The target is the ribonuclease P protein component from Micromonosporaceae.

Target sequence: MLAAGQRLRRREDFAATIRNGRRAGRGALVVHYMQSVEARTEPAPRAGFVVSKAVGNAVVRNVVKRRLRHLVRPRLADLPAGSVLVVRALPDAASQRYDILESDLDQALAAVQRPRNRGGRR

Starting binder sequence: QPLTEEDLNEEEGQVYDLAIFAHQQGDPEIVYRQVGGKVSAESLRKIARVAANELKAPPEEKAFYLEILAELIAEAEAAQ

The predicted pose of the binder on its target:
Amino acid sequence: MLAAGQRLRRREDFAATIRNGRRAGRGALVVHYMQSVEARTEPAPRAGFVVSKAVGNAVVRNVVKRRLRHLVRPRLADLPAGSVLVVRALPDAASQRYDILESDLDQALAAVQRPRNRGGRR
Amino acid sequence: QPLTEEDLNEEEGQVYDLAIFAHQQGDPEIVYRQVGGKVSAESLRKIARVAANELKAPPEEKAFYLEILAELIAEAEAAQ
């Protein structure tokens, strides 16, 4: 589970990360990533999760969220100070093997950390 | 030949994901505040097609997305 200081809490922080961060989809996951302007005051990396009703009922969604928190927790330590991460589960995440979700996460994280080029968002 | 999330560019995907988050929060204003006036009607229509076509969400969740996108499209066209 994520510690309280590792959890993204405010709706505005989710919204800003989703709208203005880097986005990469791999397999059953989409990752949004940005460096917070508040890095000096909140240096620890933070993560939030989006699991819509398209993924399943409340029981299924809670299982998916728990698995994603477990996968993300050790990886947060490797992100630069001020990092903010939002992970969205696609419907396929509900039936996906854990090791495949792990691979999807690692590929998506690598993609959002690459230097931006001209093909990115303007 | 239905469109999927993979057909969305980065900005279109951001708006799509923001609508999903707004539904989760029960607050469509999240989308309006972050998107207003900055995304073309063409892109918004593409997002709406993906939302209608790909999501296996309940009808009321789809309606939430499509209503937000319709309002944004109307706003974008009125600003021309």

All structures and binding effects described here are computed, not measured.

Q: What do Gly13→Gln and Gln24→Phe do together in the binder's first helix?

A: They are predicted to weaken binding greatly, so the starting binder remains the working design. Originally, Gly13's backbone hydrogen-bonds to target Arg23, and Gln24 brushes target Phe49, Val50 and Val51. The variant cannot be placed reliably, leaving the responsible substitution unknown.

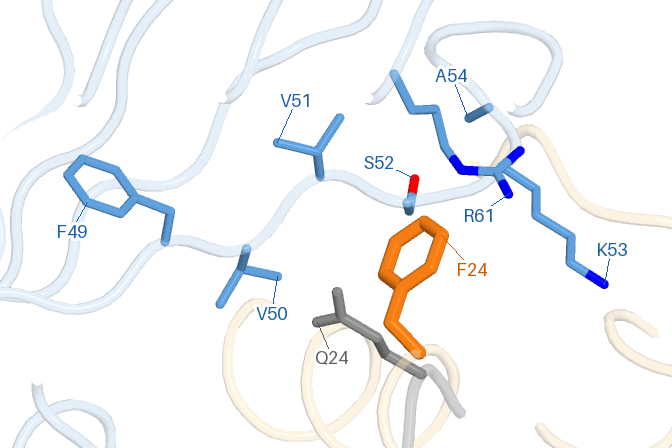
Gln24→Phe overlaid on the earlier pose near target Phe49, Val50 and Val51, with the old side chain gray, the new one orange and target residues blue. Here and below, any dashes link polar atoms that lie close in one sampled model; the text counts only contacts that most of the models share.

Q: How does Pro58→His, in a binder loop, fare?

A: It is expected to help, and it joins the working design. Pro58 only grazes target Lys53, whereas histidine rests against target Ala54. The longer side chain probably reaches surface that proline cannot.

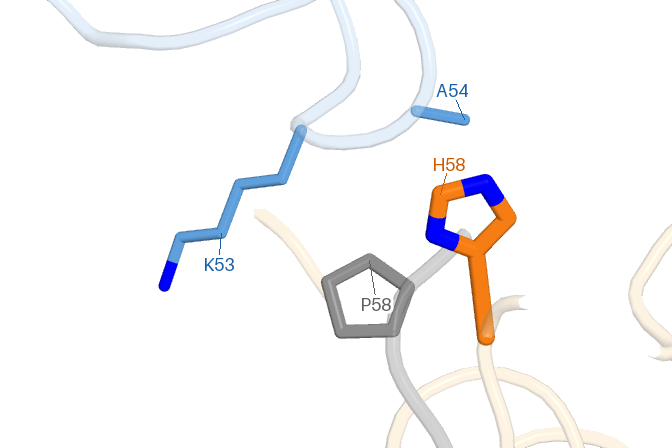
Pro58→His beside target Lys53 and Ala54.

Q: What follows from Glu5→Arg and Lys38→Arg in the binder's loops?

A: Predicted binding is severely impaired, and neither is kept. Glu5 forms salt bridges with target Arg23 and Arg88, while Lys38 skims target Arg19. The variant has no dependable pose. Reversing a charge beside arginines is the likelier cause, though it is not tested alone.

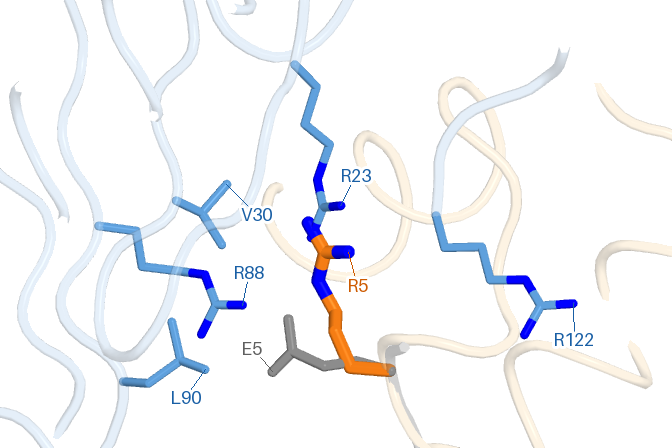
Glu5→Arg overlaid on the earlier pose near target Arg23 and Arg88.

Q: What about Gly13→Ser with Leu18→Ile in the binder's first helix?

A: The pair is expected to hurt badly and is dropped. In the working design, Gly13's backbone bonds to target Arg23, and Leu18 lies against target Ala15 and Ile18. No convincing arrangement emerges for the variant, so its contacts cannot separate the two substitutions.

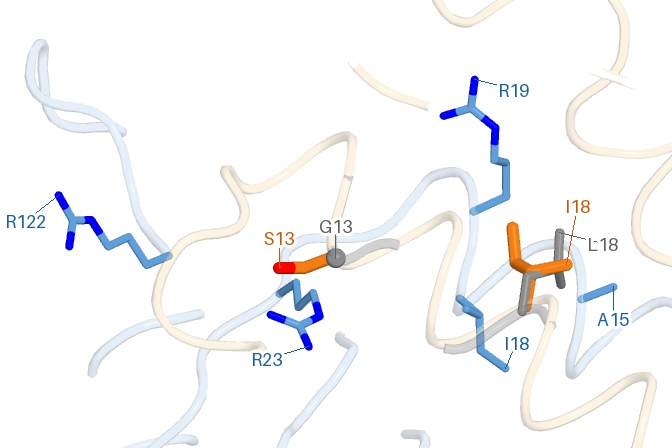
Gly13→Ser and Leu18→Ile overlaid on the earlier pose near target Ala15, Ile18 and Arg23.

Q: How does the binder respond to Phe21→Tyr in its first helix and Val35→Lys in its second?

A: Binding is predicted to weaken sharply, and both are discarded. Phe21 nestles against target Arg11, Phe14 and Ile18, but the variant shifts, leaving tyrosine loosely beside target Val59 and Asn62. Lys35 loses valine's faint contact with target Arg19, and the first helix loses bonds to target Arg19 and Arg23. Tyrosine's hydroxyl may suit the largely nonpolar site poorly, although the added positive charge could also matter.

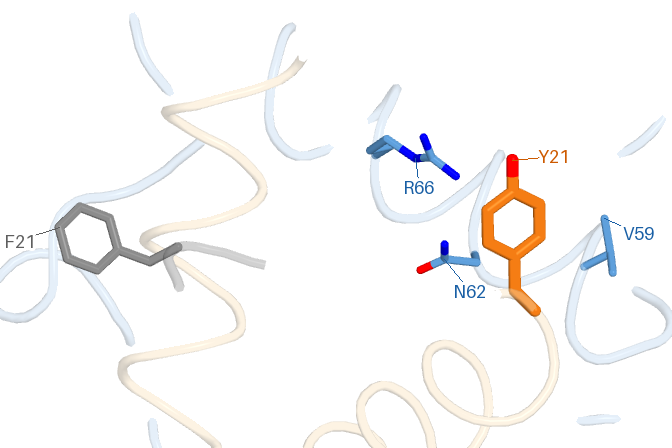
Phe21→Tyr near target Val59 and Asn62, with the old binder overlaid on the new pose.

Q: What happens with Ala19→Leu in the binder's first helix and Tyr65→His in its fourth?

A: Together they are predicted to improve binding, and both enter the working design. Neither position holds a steady target contact before or after, so contacts do not explain the gain. An effect on the binder's own fold is possible.

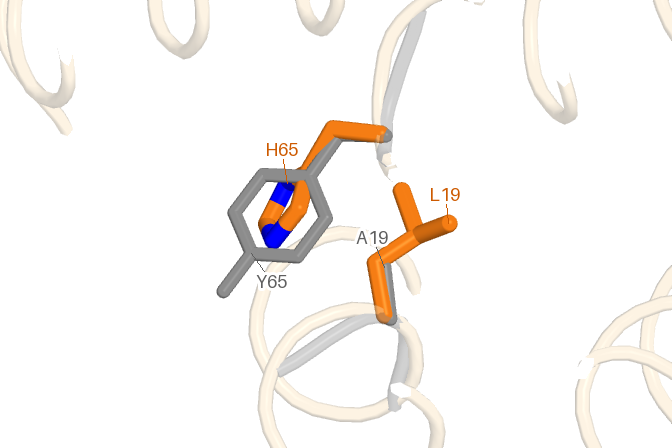
The binder's Ala19→Leu and Tyr65→His, with no target residue close enough to draw.

Q: What do Asp27→Pro in a binder loop and Glu61→Leu in the fourth helix do?

A: They are expected to hurt greatly and are set aside. Proline still touches target Arg11 but cannot make aspartate's salt bridge, a plausible cost. Binder position 61 merely trades light contact with target Ser52 and Ala54 for light contact with Lys53. Binder Gln24 also loses the hydrogen bond it now makes to target Val51's backbone.

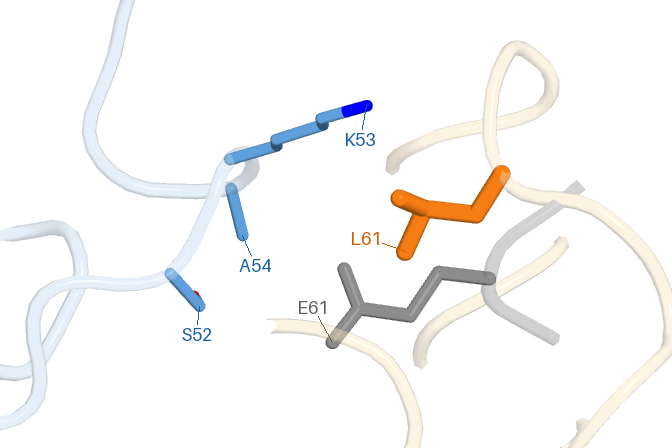
Glu61→Leu near target Ser52, Lys53 and Ala54.

Q: What does the binder's Leu18→Ile do alone?

A: Predicted binding is essentially unchanged, and leucine stays. Isoleucine, similarly sized and nonpolar, keeps the contacts with target Ala15 and Ile18 and adds Arg19. This points to Gly13→Ser as the problem in the earlier pairing, although the working design has since changed.

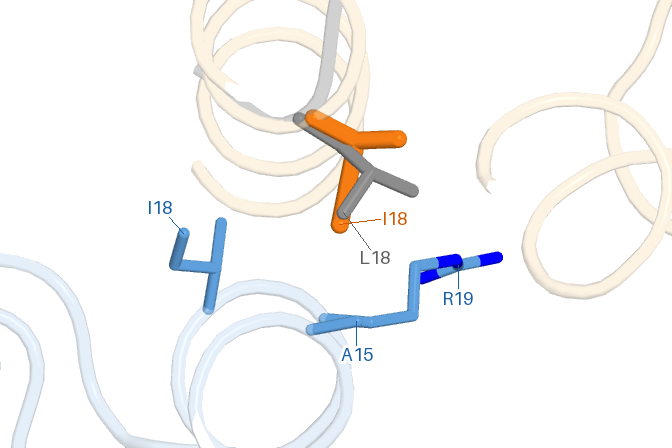
Leu18→Ile beside target Ala15, Ile18 and Arg19.

Q: How does Glu10→Pro, early in the binder's first helix, turn out?

A: It is predicted to impair binding and is not adopted. Glu10 hydrogen-bonds to the backbone of target Arg23, a residue that proline hardly reaches. Losing that bond probably loosens this end of the helix from the target.

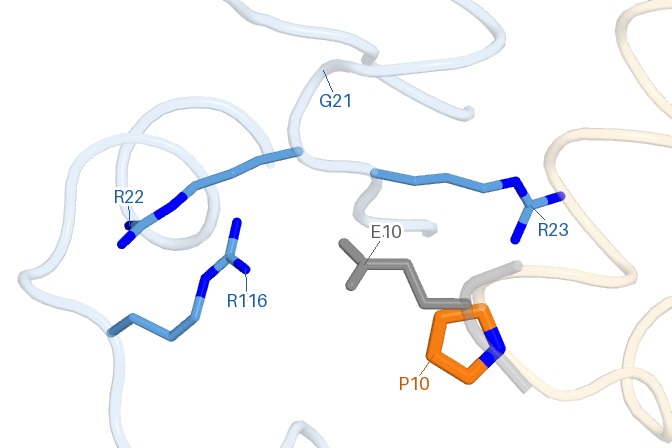
Glu10→Pro near target Gly21, Arg22 and Arg23.

Q: What comes of Leu18→Ser and Gln25→Asn in the same binder helix?

A: A large loss of binding is predicted, so neither carries forward. Serine gives up leucine's snug fit against target Ala15 and Ile18, only brushing Ile18 and Arg19. Asparagine preserves glutamine's contact with target Arg11. Lost nonpolar packing is thus the likelier explanation, though binder Gln14 and Gln24 also lose bonds to the target's backbone.

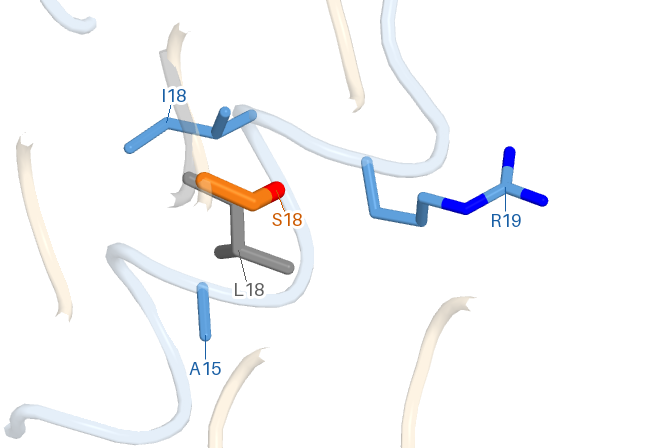
Leu18→Ser beside target Ala15, Ile18 and Arg19.

Q: What about Gln25→His in the binder's first helix with Val39→Trp in a loop?

A: This trial is expected to hurt, and the working design stands. Histidine adds a hydrogen bond to the existing contact with target Arg11, and tryptophan presses on target Arg19, which valine only grazes. However, binder Glu11 loses its salt bridge to Arg19, and binder Gln14 its bond to that residue's backbone. The bulky ring may displace more useful partners.

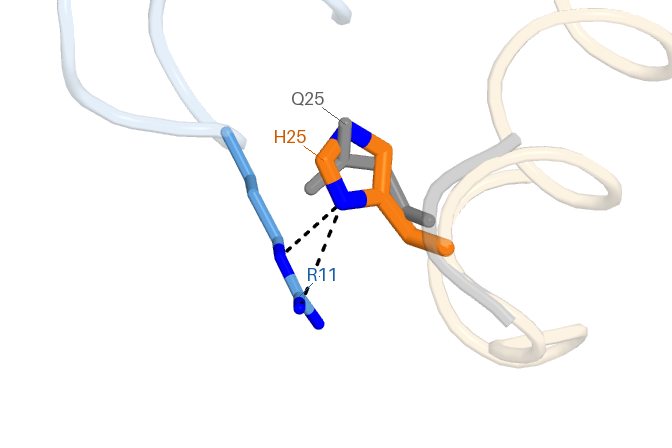
Gln25→His beside target Arg11.

Q: How do the binder substitutions Phe21→Met and Val39→Glu fare together?

A: They are predicted to weaken binding and are left out. Methionine keeps target Phe14 and Ile18 and adds Ala15 and Val50, but loses Arg11. Glu39 turns a faint contact with target Arg19 into a salt bridge, while binder Gln14 loses a hydrogen bond to that arginine and Gln34 stops packing against it. The new contacts apparently fail to repay those lost.

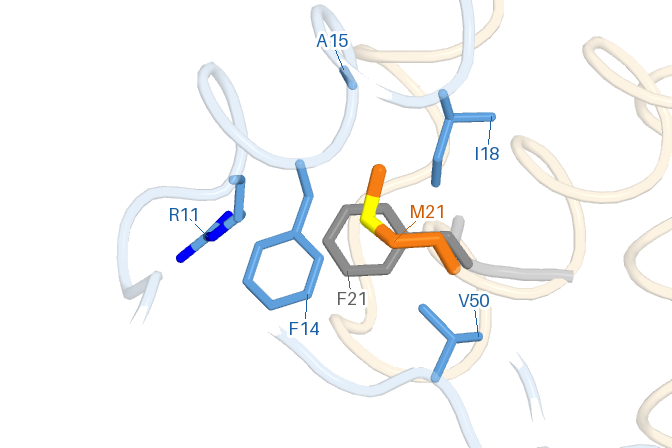
Phe21→Met among target Arg11, Phe14, Ala15, Ile18 and Val50.

Q: What results from Gly13→Asp in the binder's first helix and His58→Met in a loop?

A: Binding is expected to suffer heavily, and both are rejected. Aspartate forms salt bridges with target Arg23 and Arg122, and methionine contacts target Lys53 as well as Ala54. Yet glycine's backbone bond to Arg23 disappears, as do hydrogen bonds from binder Glu10 and Gln14. Every trial replacing Gly13 fares poorly, suggesting that a side chain here hinders close approach, though each includes a second substitution.

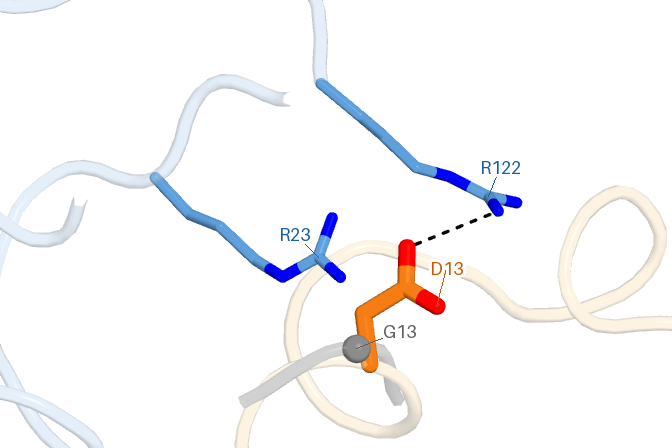
Gly13→Asp near target Arg23 and Arg122.

Q: What does Gln14→Tyr do in the binder's first helix?

A: It is predicted to impair binding severely, so glutamine stays. Gln14 fits against target Ile18, Arg19 and Arg23, hydrogen-bonding to Arg19 and to the backbones of Arg19 and Gly21. Tyrosine retains only the Gly21 bond and Arg23 contact, and binder Glu10, Glu11 and Asp17 lose interactions too. A rigid ring seems unable to replace the slender amide, which both donates and accepts hydrogen bonds.

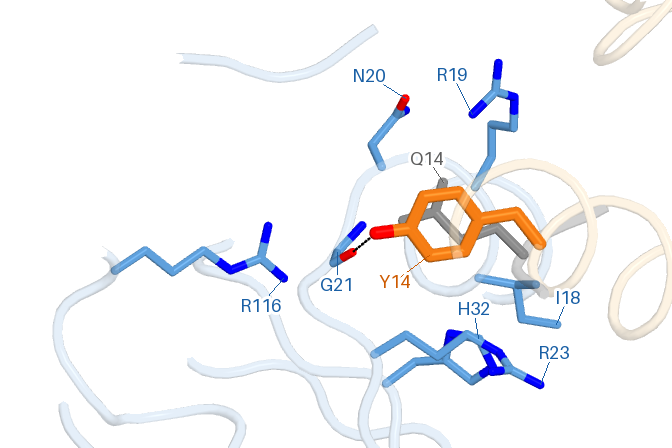
Gln14→Tyr among target Ile18, Arg19, Gly21 and Arg23.

Q: And if the binder's Gln14→Tyr comes with Leu18→Glu?

A: Predicted binding again falls steeply, and the pair is discarded. No trustworthy pose is found. Besides disturbing Gln14's network, the variant puts a charge where leucine meets nonpolar target Ala15 and Ile18, probably a further mismatch.

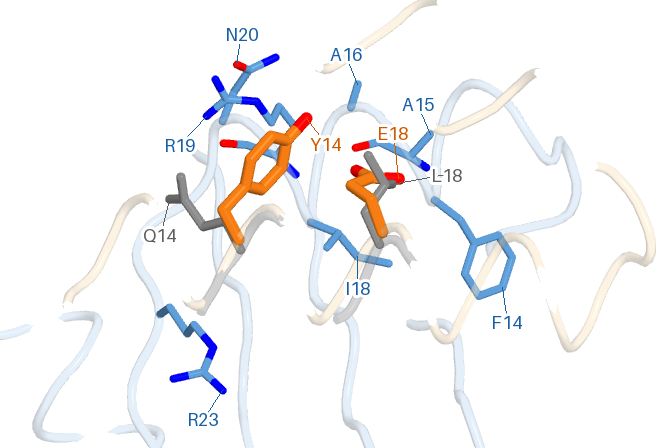
Gln14→Tyr and Leu18→Glu overlaid on the earlier pose near target Ala15, Ile18 and Arg19.

Q: What is the effect of Asp17→Gln, midway along the binder's first helix?

A: It is expected to hurt greatly and is not retained. Asp17 forms salt bridges with target Arg23 and Arg88 and hydrogen-bonds to target His32. With glutamine, the binder cannot be positioned reliably. Lost charge, added length or both could be responsible.

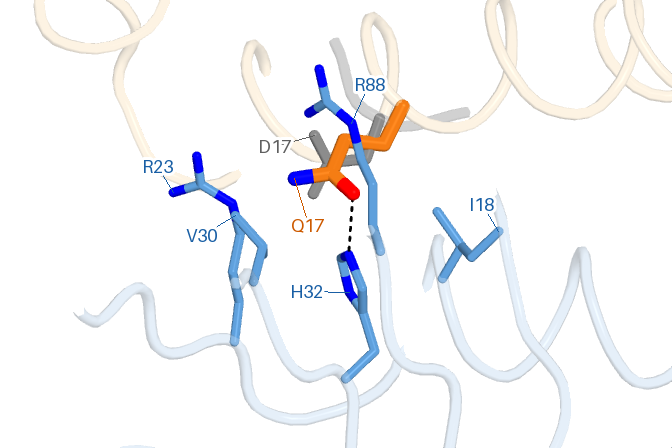
Asp17→Gln overlaid on the earlier pose near target Arg23, His32 and Arg88.

Q: How does Asp17→Thr with Gln24→Glu, in the same binder helix, compare?

A: Binding is predicted to stay about level, and the working design is unchanged. Threonine lacks aspartate's salt bridges but hydrogen-bonds to target His32 and Arg88 and touches Ile18. Glu24 swaps the bond to target Val51's backbone for a salt bridge with target Lys65. A short polar residue may therefore suffice at binder position 17, although Glu24 could be compensating.

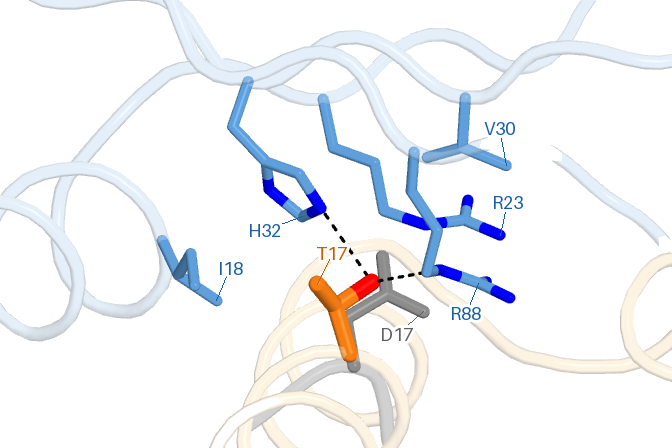
Asp17→Thr among target Ile18, His32 and Arg88.

Q: What happens with Leu18→Phe in the binder's first helix and Asp27→Gly in the following loop?

A: The combination is predicted to weaken binding markedly and is dropped. Phenylalanine keeps target Ala15 but exchanges Ile18 for Arg19, while glycine forfeits the salt bridge to target Arg11. Binder Gln14 also loses its hydrogen bonds to Arg19. Either crowding or the missing charge could account for this.

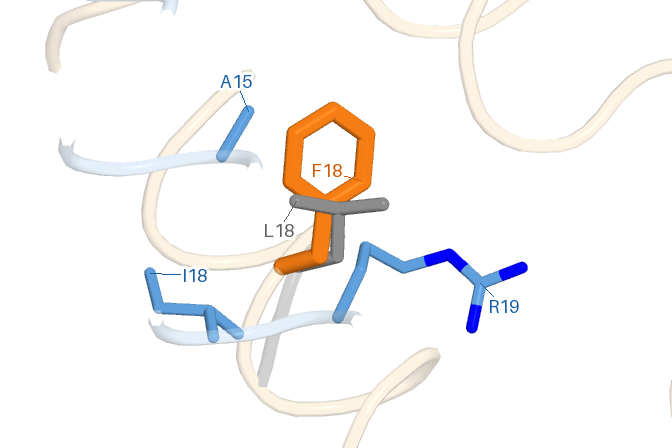
Leu18→Phe beside target Ala15, Ile18 and Arg19.

Q: What do Glu11→Lys and Ile20→Thr do in the binder's first helix?

A: They are expected to hurt badly, and neither is kept. Lysine loses glutamate's salt bridge to target Arg19 and finds no steady partner, whereas threonine, like isoleucine, rests on target Arg88. Binder Gln14 and Gln24 also lose hydrogen bonds. The charge reversal is the stronger suspect, but it is not isolated.

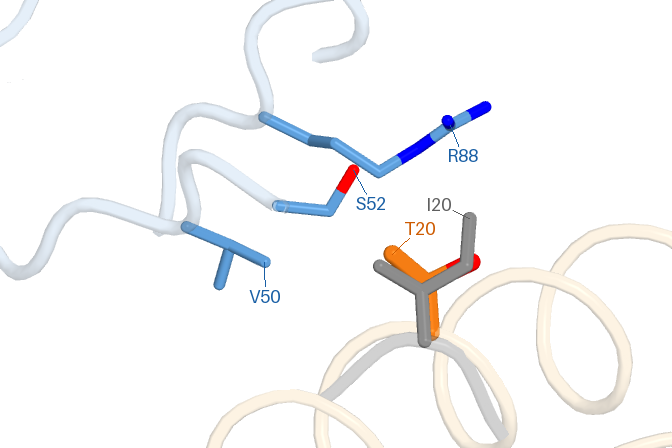
Ile20→Thr near target Val50, Ser52 and Arg88.

The best design overall carries Ala19→Leu, Pro58→His and Tyr65→His. It has a confidently modelled interface and is predicted to bind far better than the starting binder.

Final sequence: QPLTEEDLNEEEGQVYDLLIFAHQQGDPEIVYRQVGGKVSAESLRKIARVAANELKAHPEEKAFHLEILAELIAEAEAAQ

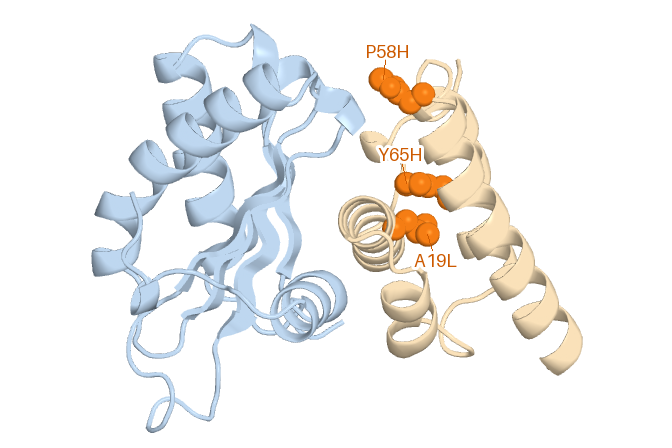
The final complex, with the target pale blue, the binder pale orange and side chains that differ from the start as orange spheres.

For this arginine-rich target, the predictions favor a binder helix with a nonpolar patch surrounded by acidic and hydrogen-bonding residues. Binder Glu5 and Asp17 pair with target Arg23 and Arg88, binder Glu11 with target Arg19, and binder Asp27 with target Arg11. Single substitutions give the clearest support for keeping Glu10, Gln14 and Asp17, although threonine is tolerated at 17 alongside Glu24.

At binder position 18, the predictions favor leucine or isoleucine against target Ala15 and Ile18. Paired trials suggest keeping phenylalanine at 21 and glycine at 13. Histidine at binder position 58 extends the interface to target Ala54, while binder Leu19 and His65 are favored as a pair without steady target contact.

The predictions disfavor variants that put positive charge opposite the arginines, make binder position 18 polar, or add bulk around target Arg19. New salt bridges are not expected to be enough when the hydrogen bonds around binder Gln14 are lost in exchange.